# Designing a nanobody against the flagellar protein FliT

Target, FliT from Thioalkalivibrio sp. (possibly a single domain of it): MSTEAARGHLEEALVLVDEALAAAECGEWEQVSELDARCRDASRAVADALQGYDPRPLVNGFVRLRERHRRLLELAEEHRDELARASRESRRGRQGARAYEDNT

Starting binder, a 122-residue nanobody: QVQLQESGGGLVQAGGSLRLSCAASGNISSIVLVGWYRQAPGKEREFVASIIIEGIINYADSVKGRFTISRDNAKNTVYLQMNSLKPEDTAVYYCAVDTLSSASSADEFDYWGQGTQVTVSS

Predicted structure:
């Protein structure tokens, strides 16, 4: 009975994290932030709805959610690393553009 | 591939306290859920408490406020602190775990302890 409510919230969290992953792969990082926030809200709702009940029927969903969220964190870290590299490369690119202009 | 060893059961007067331990060994990194269940004579096994790898803790309504589940990661041990014990808490208490590879069956855990008897006298 109350595990039904928890299952609904877990299914919502799984949809949201999959949407966030898709957005991350398309480079839509503002949308990723919004979807991740909603996913965390749904995850808290799972815990609230499970109070008093055996969570075991939902364990597979929890495992899936953890794996999806871990993947999302990996993509987010790669994105932050790419931004850091792009900043350094932009400074090097401006130096290179000056050299190119000098040699042209 | 996971071994569970329970301890801490015994005889106690109503209102007393006991602390159960479930020590895990073997391939413990695959454990995703640790639960405590109990079975009184002539009754079905029932859920008592659980802790999921993400830190989510759940209690049956009948024990909420009296029992506390906790984990000691350094010892790979899960505890069930049982306070304000009642005769109705008399049962064999089982530790059970699910792992990543077979966490799909609602009716069967991957691994069970042997059980420890808790007897609460009135």
């Amino acid at each position: 009975m109350s595990t039904e409510a928890a299952r609904g919230h877990l299914e919502e969290a799984l949809v949201l994290v999959d949407e966030a992953l898709a957005a991350a792969e398309c480079g839509e990082w503002e949308q990723v932030s919004e979807l991740d926030a909603r996913c965390r809200d749904a995850s808290r709702a799972v815990a609230d709805a499970l109070q008093g009940y055996d969570p075991r029927p939902l364990v597979n969903g929890f495992v899936r959610l953890r794996e999806r969220h871990r993947r999302l964190l990996e993509l987010a870290e790669e994105h932050r690393d790419e931004l850091a590299r792009a900043s350094r490369e932009s400074r090097r690119g401006r130096q290179g553009a000056r050299a190119y202009e000098d040699n042209t | 591939q996971v071994q569970l060893q329970e301890s801490g059961g015994g005889l106690v007067q109503a209102g007393g306290s006991l602390r159960l331990s479930c020590a895990a060994s073997g391939n413990i990194s695959s454990i995703v859920l640790v639960g405590w269940y109990r079975q009184a004579p002539g009754k079905e096994r029932e859920f008592v408490a659980s802790i999921i790898i993400e830190g989510i803790i759940n209690y049956a309504d009948s024990v909420k406020g009296r029992f506390t589940i906790s984990r000691d990661n350094a010892k790979n041990t899960v505890y069930l602190q049982m306070n304000s014990l009642k005769p109705e808490d008399t049962a064999v208490y089982y530790c059970a775990v699910d792992t990543l590879s077979s966490a799909s069956s609602a009716d069967e855990f991957d691994y069970w302890g042997q059980g420890t008897q808790v007897t609460v006298s009135s």

The site on FliT is a loop from Gln51 to Pro55, the helix end just before it, and the following helix from Arg56 to Arg66. The nanobody meets it with all three CDR loops and part of its framework. Numbering is sequential along each chain, not by an antibody scheme.

All structures and binding changes here come from computation, and none from laboratory measurement. Each step is built on and compared with the reference, the best design up to that point.

## 1. S104L

Q: What does S104L do in the nanobody's CDR3?

A: Predicted affinity rises, and the mutant becomes the reference. Neither serine nor leucine keeps a steady contact with FliT here, so the contacts do not explain the gain.

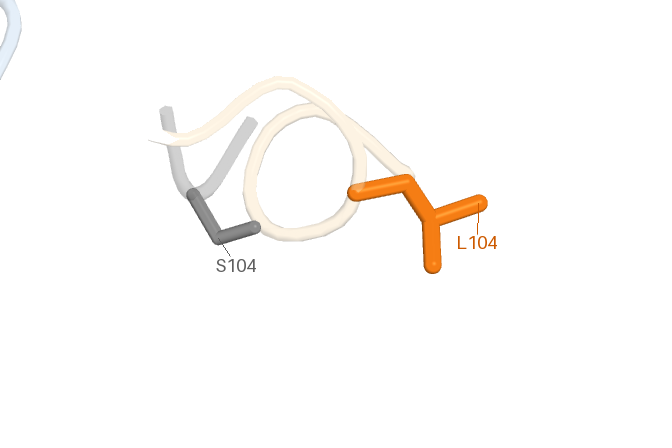
S104L, with the old binder laid onto the new pose and no target residue near enough to draw; close-ups show old side chains in gray, new ones in orange and target residues in blue. Dashes in these pictures mark polar contacts in a single prediction; the text counts only contacts that most of the models share.

## 2. L33I

Q: How does L33I, a swap between isomers in CDR1, fare?

A: Predicted binding is greatly reduced, and the reference stands. The binder's Leu33 rests against FliT's Val59, whereas the mutant cannot be placed on the target with confidence. Isoleucine branches right beside the backbone, which may suit this position less well.

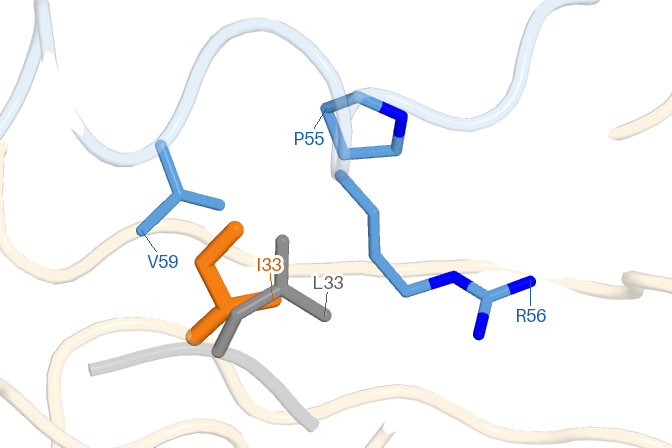
L33I with target residues Pro55, Arg56 and Val59.

## 3. L33A

Q: What about L33A at the same position?

A: Predicted binding is essentially unchanged, and Leu33 stays. Alanine still reaches the target's Val59 with its single methyl group. Since so small a residue will do, isoleucine's problem seems more likely to be its shape than any loss of leucine's reach.

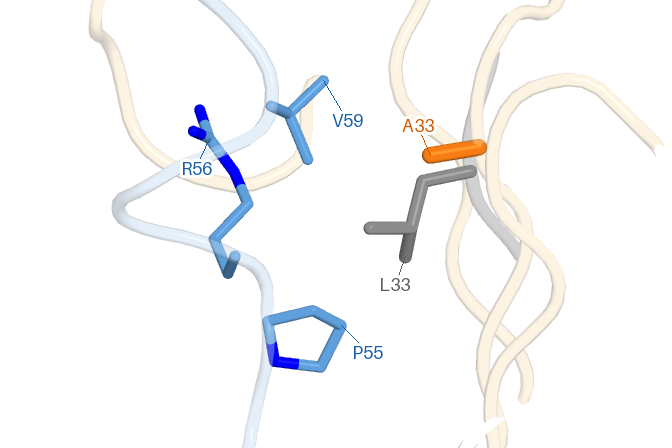
L33A beside the target's Pro55, Arg56 and Val59.

## 4. V32L

Q: What follows from V32L, one residue earlier in CDR1?

A: Predicted affinity falls sharply, so valine is retained. The binder's Val32 lies against Val63 on the target helix, and with leucine no reliable binding pose emerges. A longer side chain may crowd this nonpolar contact, though without a trustworthy structure that remains a guess.

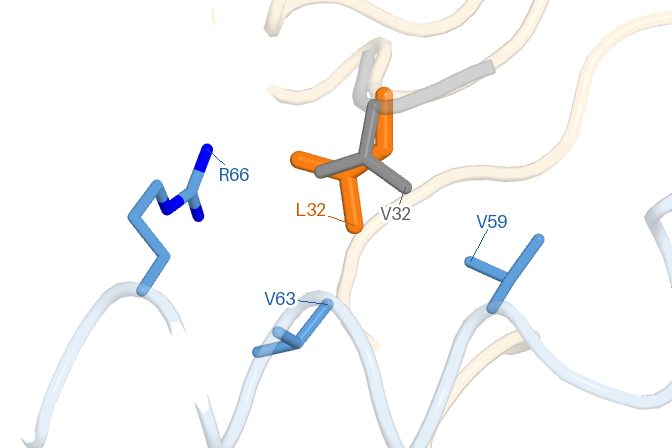
V32L with Val59, Val63 and Arg66 of the target.

## 5. Y59D

Q: How does the design respond to Y59D in CDR2?

A: The mutation is predicted to be severely damaging and is dropped. The binder's Tyr59 forms a backbone-to-backbone hydrogen bond with FliT's Gly52, while the mutant's placement is uncertain. Aspartate has the same backbone atoms, so the cause may be indirect: the aromatic ring could help hold this part of the nanobody in shape.

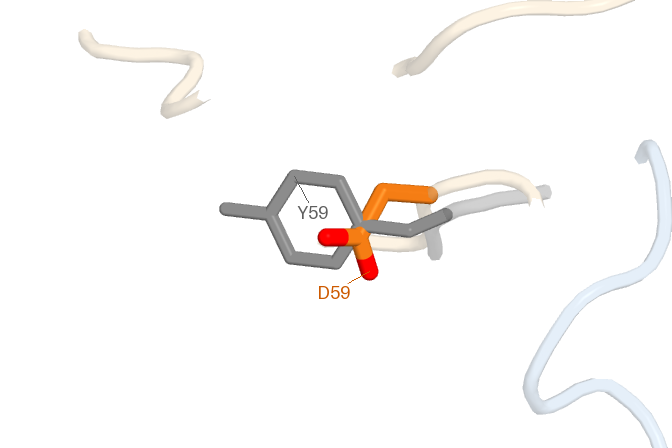
Y59D, with no target residue close enough to be drawn.

## 6. A103T

Q: What is the effect of A103T in CDR3?

A: It is predicted to weaken binding, and alanine stays. In the reference, the binder's Ala103 only grazes the target's Asn60, and threonine makes no lasting contact. So faint a contact explains little, but a larger, branched residue may alter how the loop lies.

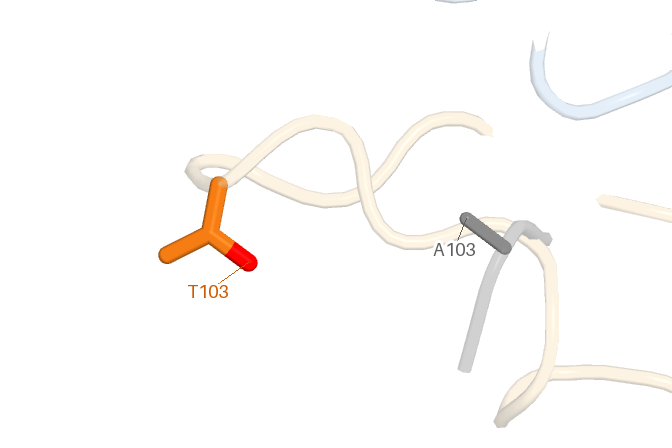
A103T, with the old binder superposed on the new pose and no target residue in drawing range.

## 7. L33I + I56L

Q: What happens with L33I + I56L, spanning CDR1 and CDR2?

A: Predicted binding is reduced, and neither mutation is kept. The binder's Ile33 touches FliT's Pro55 as well as Val59, while binder position 56 trades the aromatic ring of FliT's Phe62 for the much smaller Ala47.

Losing that ring contact could be costly, but I56L is not tested alone. The pair also fares less badly than L33I by itself, so isoleucine at 33 does not always prevent a pose.

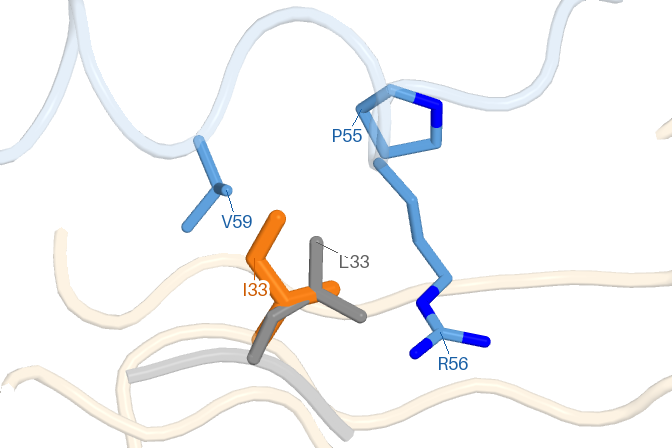
The L33I mutation of this pair, with target residues Pro55, Arg56 and Val59.

## 8. D107Q

Q: What does removing a CDR3 charge with D107Q do?

A: It is predicted to be tolerated, with no clear gain, so the reference stays. The binder's Asp107 just brushes FliT's Arg56, and glutamine has no steady partner. The arginine loses the binder's Phe109 but gains contact with Leu33 and a salt bridge to Asp110, changes that may roughly cancel.

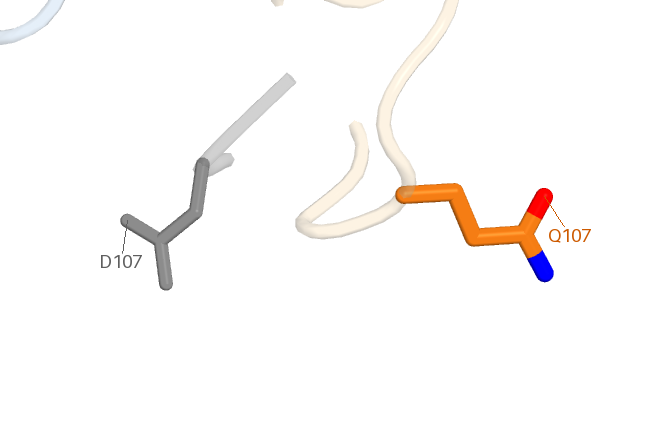
D107Q, with the old binder overlaid on the new pose and no target residue near enough to show.

## 9. I52L

Q: How does I52L in CDR2 compare with the reference?

A: Predicted binding is improved, and Leu52 joins Leu104 in the new reference. Both isoleucine and leucine sit against the target's Pro55 and Phe62. With the partners and the side-chain volume unchanged, the likely difference is shape: leucine branches farther from the backbone and may fit these two rings more comfortably.

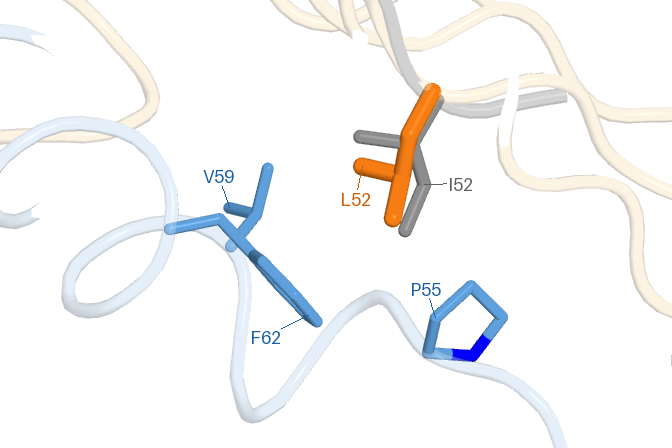
I52L with the target's Pro55, Val59 and Phe62.

## 10. I53R + L104S

Q: What comes of I53R + L104S, in CDR2 and CDR3?

A: Predicted affinity falls, and both mutations are discarded. The binder's Arg53 still lies along FliT's Arg66, as isoleucine does, but brings two positive charges close together. Leu104 touches the target's Val63 in the current reference, whereas serine only skims Asn60.

Elsewhere, the binder's Ile56 leaves FliT's Phe62 and its Leu100 leaves Val63. A backbone hydrogen bond from the binder's Ala103 to Asn60 gives way to one from Ala106 to Arg56. Charge repulsion is plausible, but undoing step 1 could account for the loss by itself.

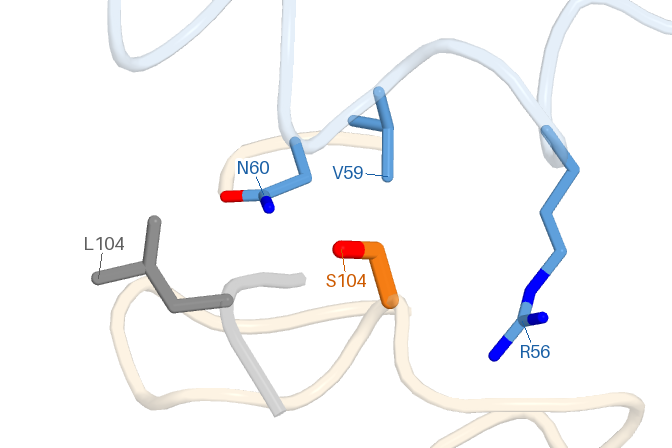
L104S, with the old binder laid onto the new pose, near target residues Arg56, Val59 and Asn60.

## 11. D98I

Q: What does D98I, exchanging an acid for a hydrocarbon in CDR3, bring?

A: It is predicted to strengthen binding and is carried forward. The binder's Asp98 forms a salt bridge with FliT's Arg56. Isoleucine gives that up, but stays against the arginine and also reaches the target's Val59.

The binder's Tyr37 now touches Arg56 and hydrogen-bonds to it, Phe109 leaves it, and the binder's Ile53 meets FliT's Phe62. Arginine has a nonpolar stem as well as a charged tip, and burying a charge costs energy. Nonpolar packing plus the tyrosine's hydrogen bond may therefore be worth more than this salt bridge.

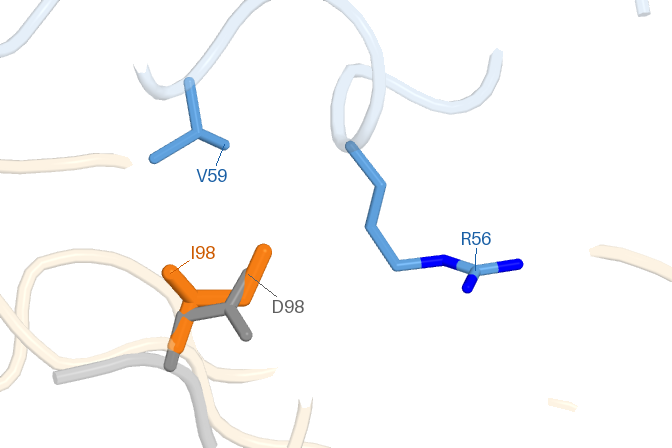
D98I beside Arg56 and Val59 of the target.

## 12. N58W

Q: How does N58W in CDR2 turn out?

A: The mutation is predicted to be damaging, so asparagine remains. The binder's Asn58 touches FliT's Leu50, and tryptophan adds Pro55 and Phe62. The binder's Glu54 also gains contact with the target's Arg66.

However, the binder's Ile53 and Ile56 both lose Phe62, and Tyr37 loses its hydrogen bond to FliT's Arg56. The large ring appears to win its contacts at its neighbours' expense.

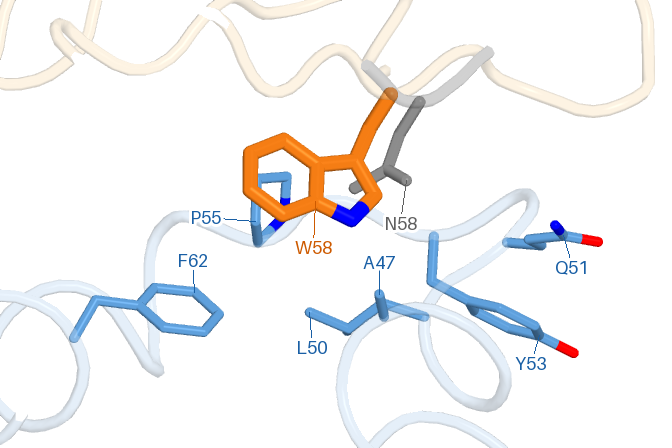
N58W among target residues Ala47, Leu50, Gln51, Tyr53, Pro55 and Phe62.

## 13. L33F + I53L

Q: What is the result of L33F + I53L, in CDR1 and CDR2?

A: The pair is predicted to be advantageous, and both enter the reference. The binder's Phe33 meets the same target residues that leucine does by this stage: Pro55, Arg56 and Val59. Its Leu53 keeps FliT's Phe62 and adds Arg66. Contacts from the binder's Asn58 to FliT's Leu50, and from Leu100 to Val63, disappear.

The flat ring may cover its patch more fully, and leucine may span its two partners better. Neither mutation is tried alone, so the credit cannot be divided.

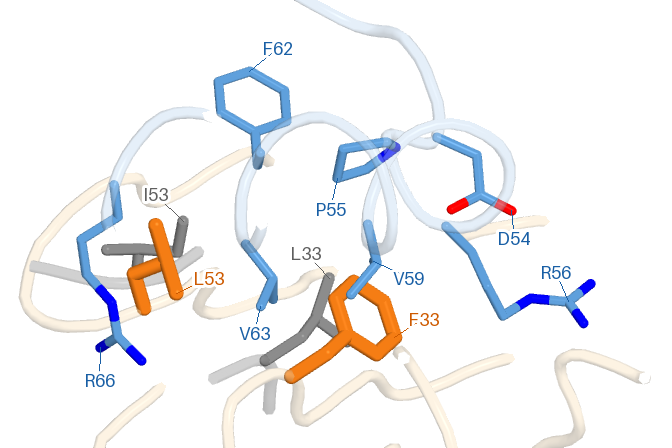
L33F + I53L with the target's Asp54, Pro55, Arg56, Val59, Phe62, Val63 and Arg66.

## 14. S50T

Q: What does an extra methyl group from S50T do in CDR2?

A: Predicted binding is about the same, and serine is kept. Either residue touches FliT's Pro55, but with threonine the binder's Phe33 and Phe47 lose contact with that proline. The methyl seems to redistribute the packing without improving it.

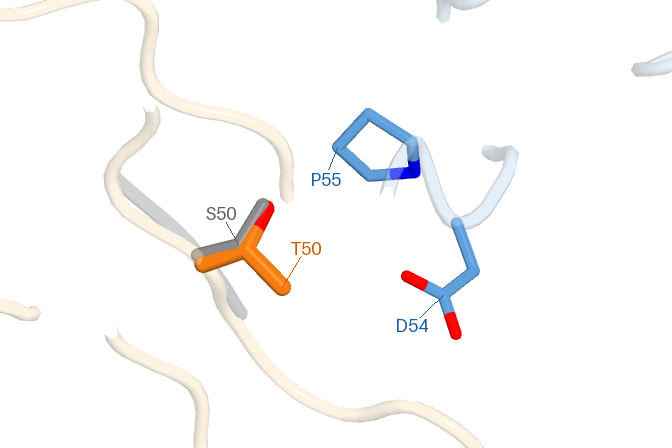
S50T next to target residues Asp54 and Pro55.

## 15. L52F

Q: How does L52F in CDR2 fare?

A: Predicted affinity falls steeply, so leucine stays. The binder's Leu52 now lies against FliT's Val59 and Phe62. Phenylalanine keeps both partners, but the binder's Ile56 loses Phe62. Taken with step 9, this suggests a snug space that suits leucine's shape and has little room for a rigid ring.

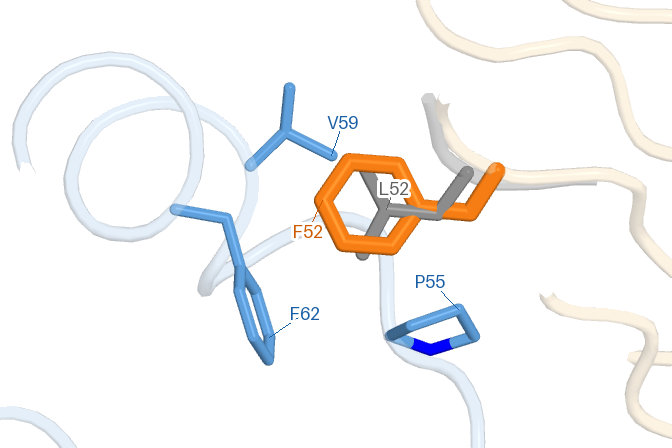
L52F with Pro55, Val59 and Phe62 of the target.

## 16. S50M + Y59T

Q: What do the CDR2 mutations S50M + Y59T do together?

A: They are predicted to weaken binding greatly, and the reference stands. The binder's Met50 touches FliT's Pro55 as serine does, and its position 59 makes only marginal contact with FliT's Gly52 either way. The binder's Asn58 gains hydrogen bonds to the target backbone at Leu50, Gly52 and Tyr53.

Against that, the binder's Phe33 loses Pro55, Tyr37 loses its hydrogen bond to Arg56, and Glu108 leaves Asn60. Methionine may crowd the proline, or the tyrosine may be missed, as step 5 suggests. The pair cannot separate these causes.

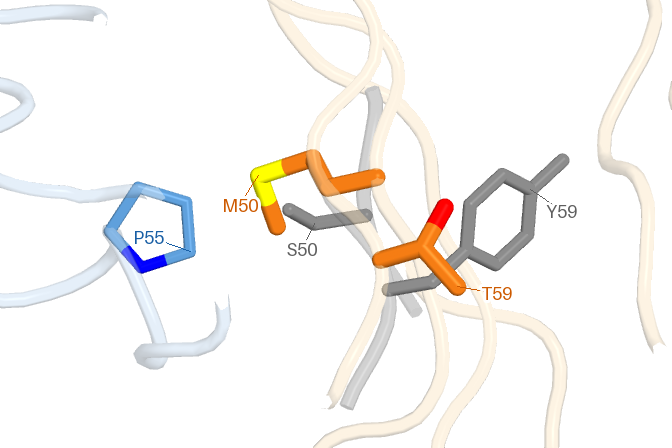
S50M + Y59T with the target's Pro55.

## The final design

The best design overall is the one from step 13, carrying L33F + I52L + I53L + D98I + S104L. Its predicted binding is greatly improved over the start, and its interface is modelled with confidence.

Final sequence: QVQLQESGGGLVQAGGSLRLSCAASGNISSIVFVGWYRQAPGKEREFVASILLEGIINYADSVKGRFTISRDNAKNTVYLQMNSLKPEDTAVYYCAVITLSSALSADEFDYWGQGTQVTVSS

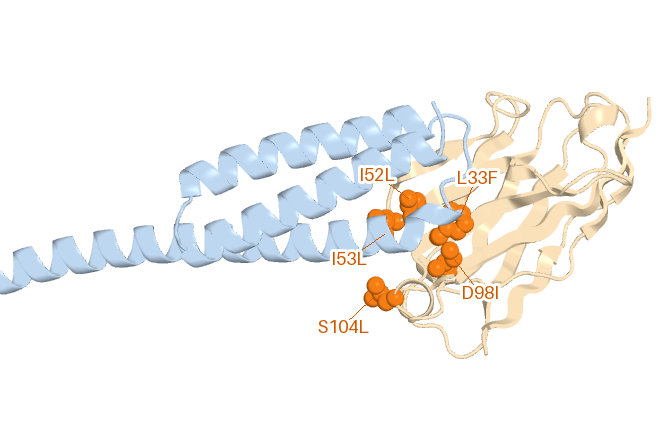
The whole final complex, with the target in pale blue, the binder in pale orange and side chains that differ from the start as orange spheres.

## What FliT wants from a binder

The predictions favor closely fitted nonpolar side chains over FliT's Pro55, Val59, Phe62 and Val63. The binder's Phe33 and framework Phe47 cover the proline, with the small Ser50 and Asn58 alongside. Its Leu52, Leu53 and Ile56 gather around Phe62, Phe33, Leu52 and Ile98 share Val59, and Val32 and Leu104 meet Val63.

At FliT's Arg56, the models favor mixed chemistry. The binder's Phe33, Ile98 and Trp112 provide packing, Asp110 supplies a salt bridge, and Tyr37 hydrogen-bonds to both the arginine and FliT's Asp54. An acid appears unnecessary at binder positions 98 and 107.

The predictions argue for keeping the binder's Tyr59 and Ala103, and against isoleucine at 33 or extra bulk as leucine at 32, phenylalanine at 52 or tryptophan at 58. Methionine at 50, leucine at 56 and arginine at 53 are suspect too, though each is seen only in a pair. Overall, the predictions favor side chains that fit without displacing their neighbours, especially around FliT's Phe62.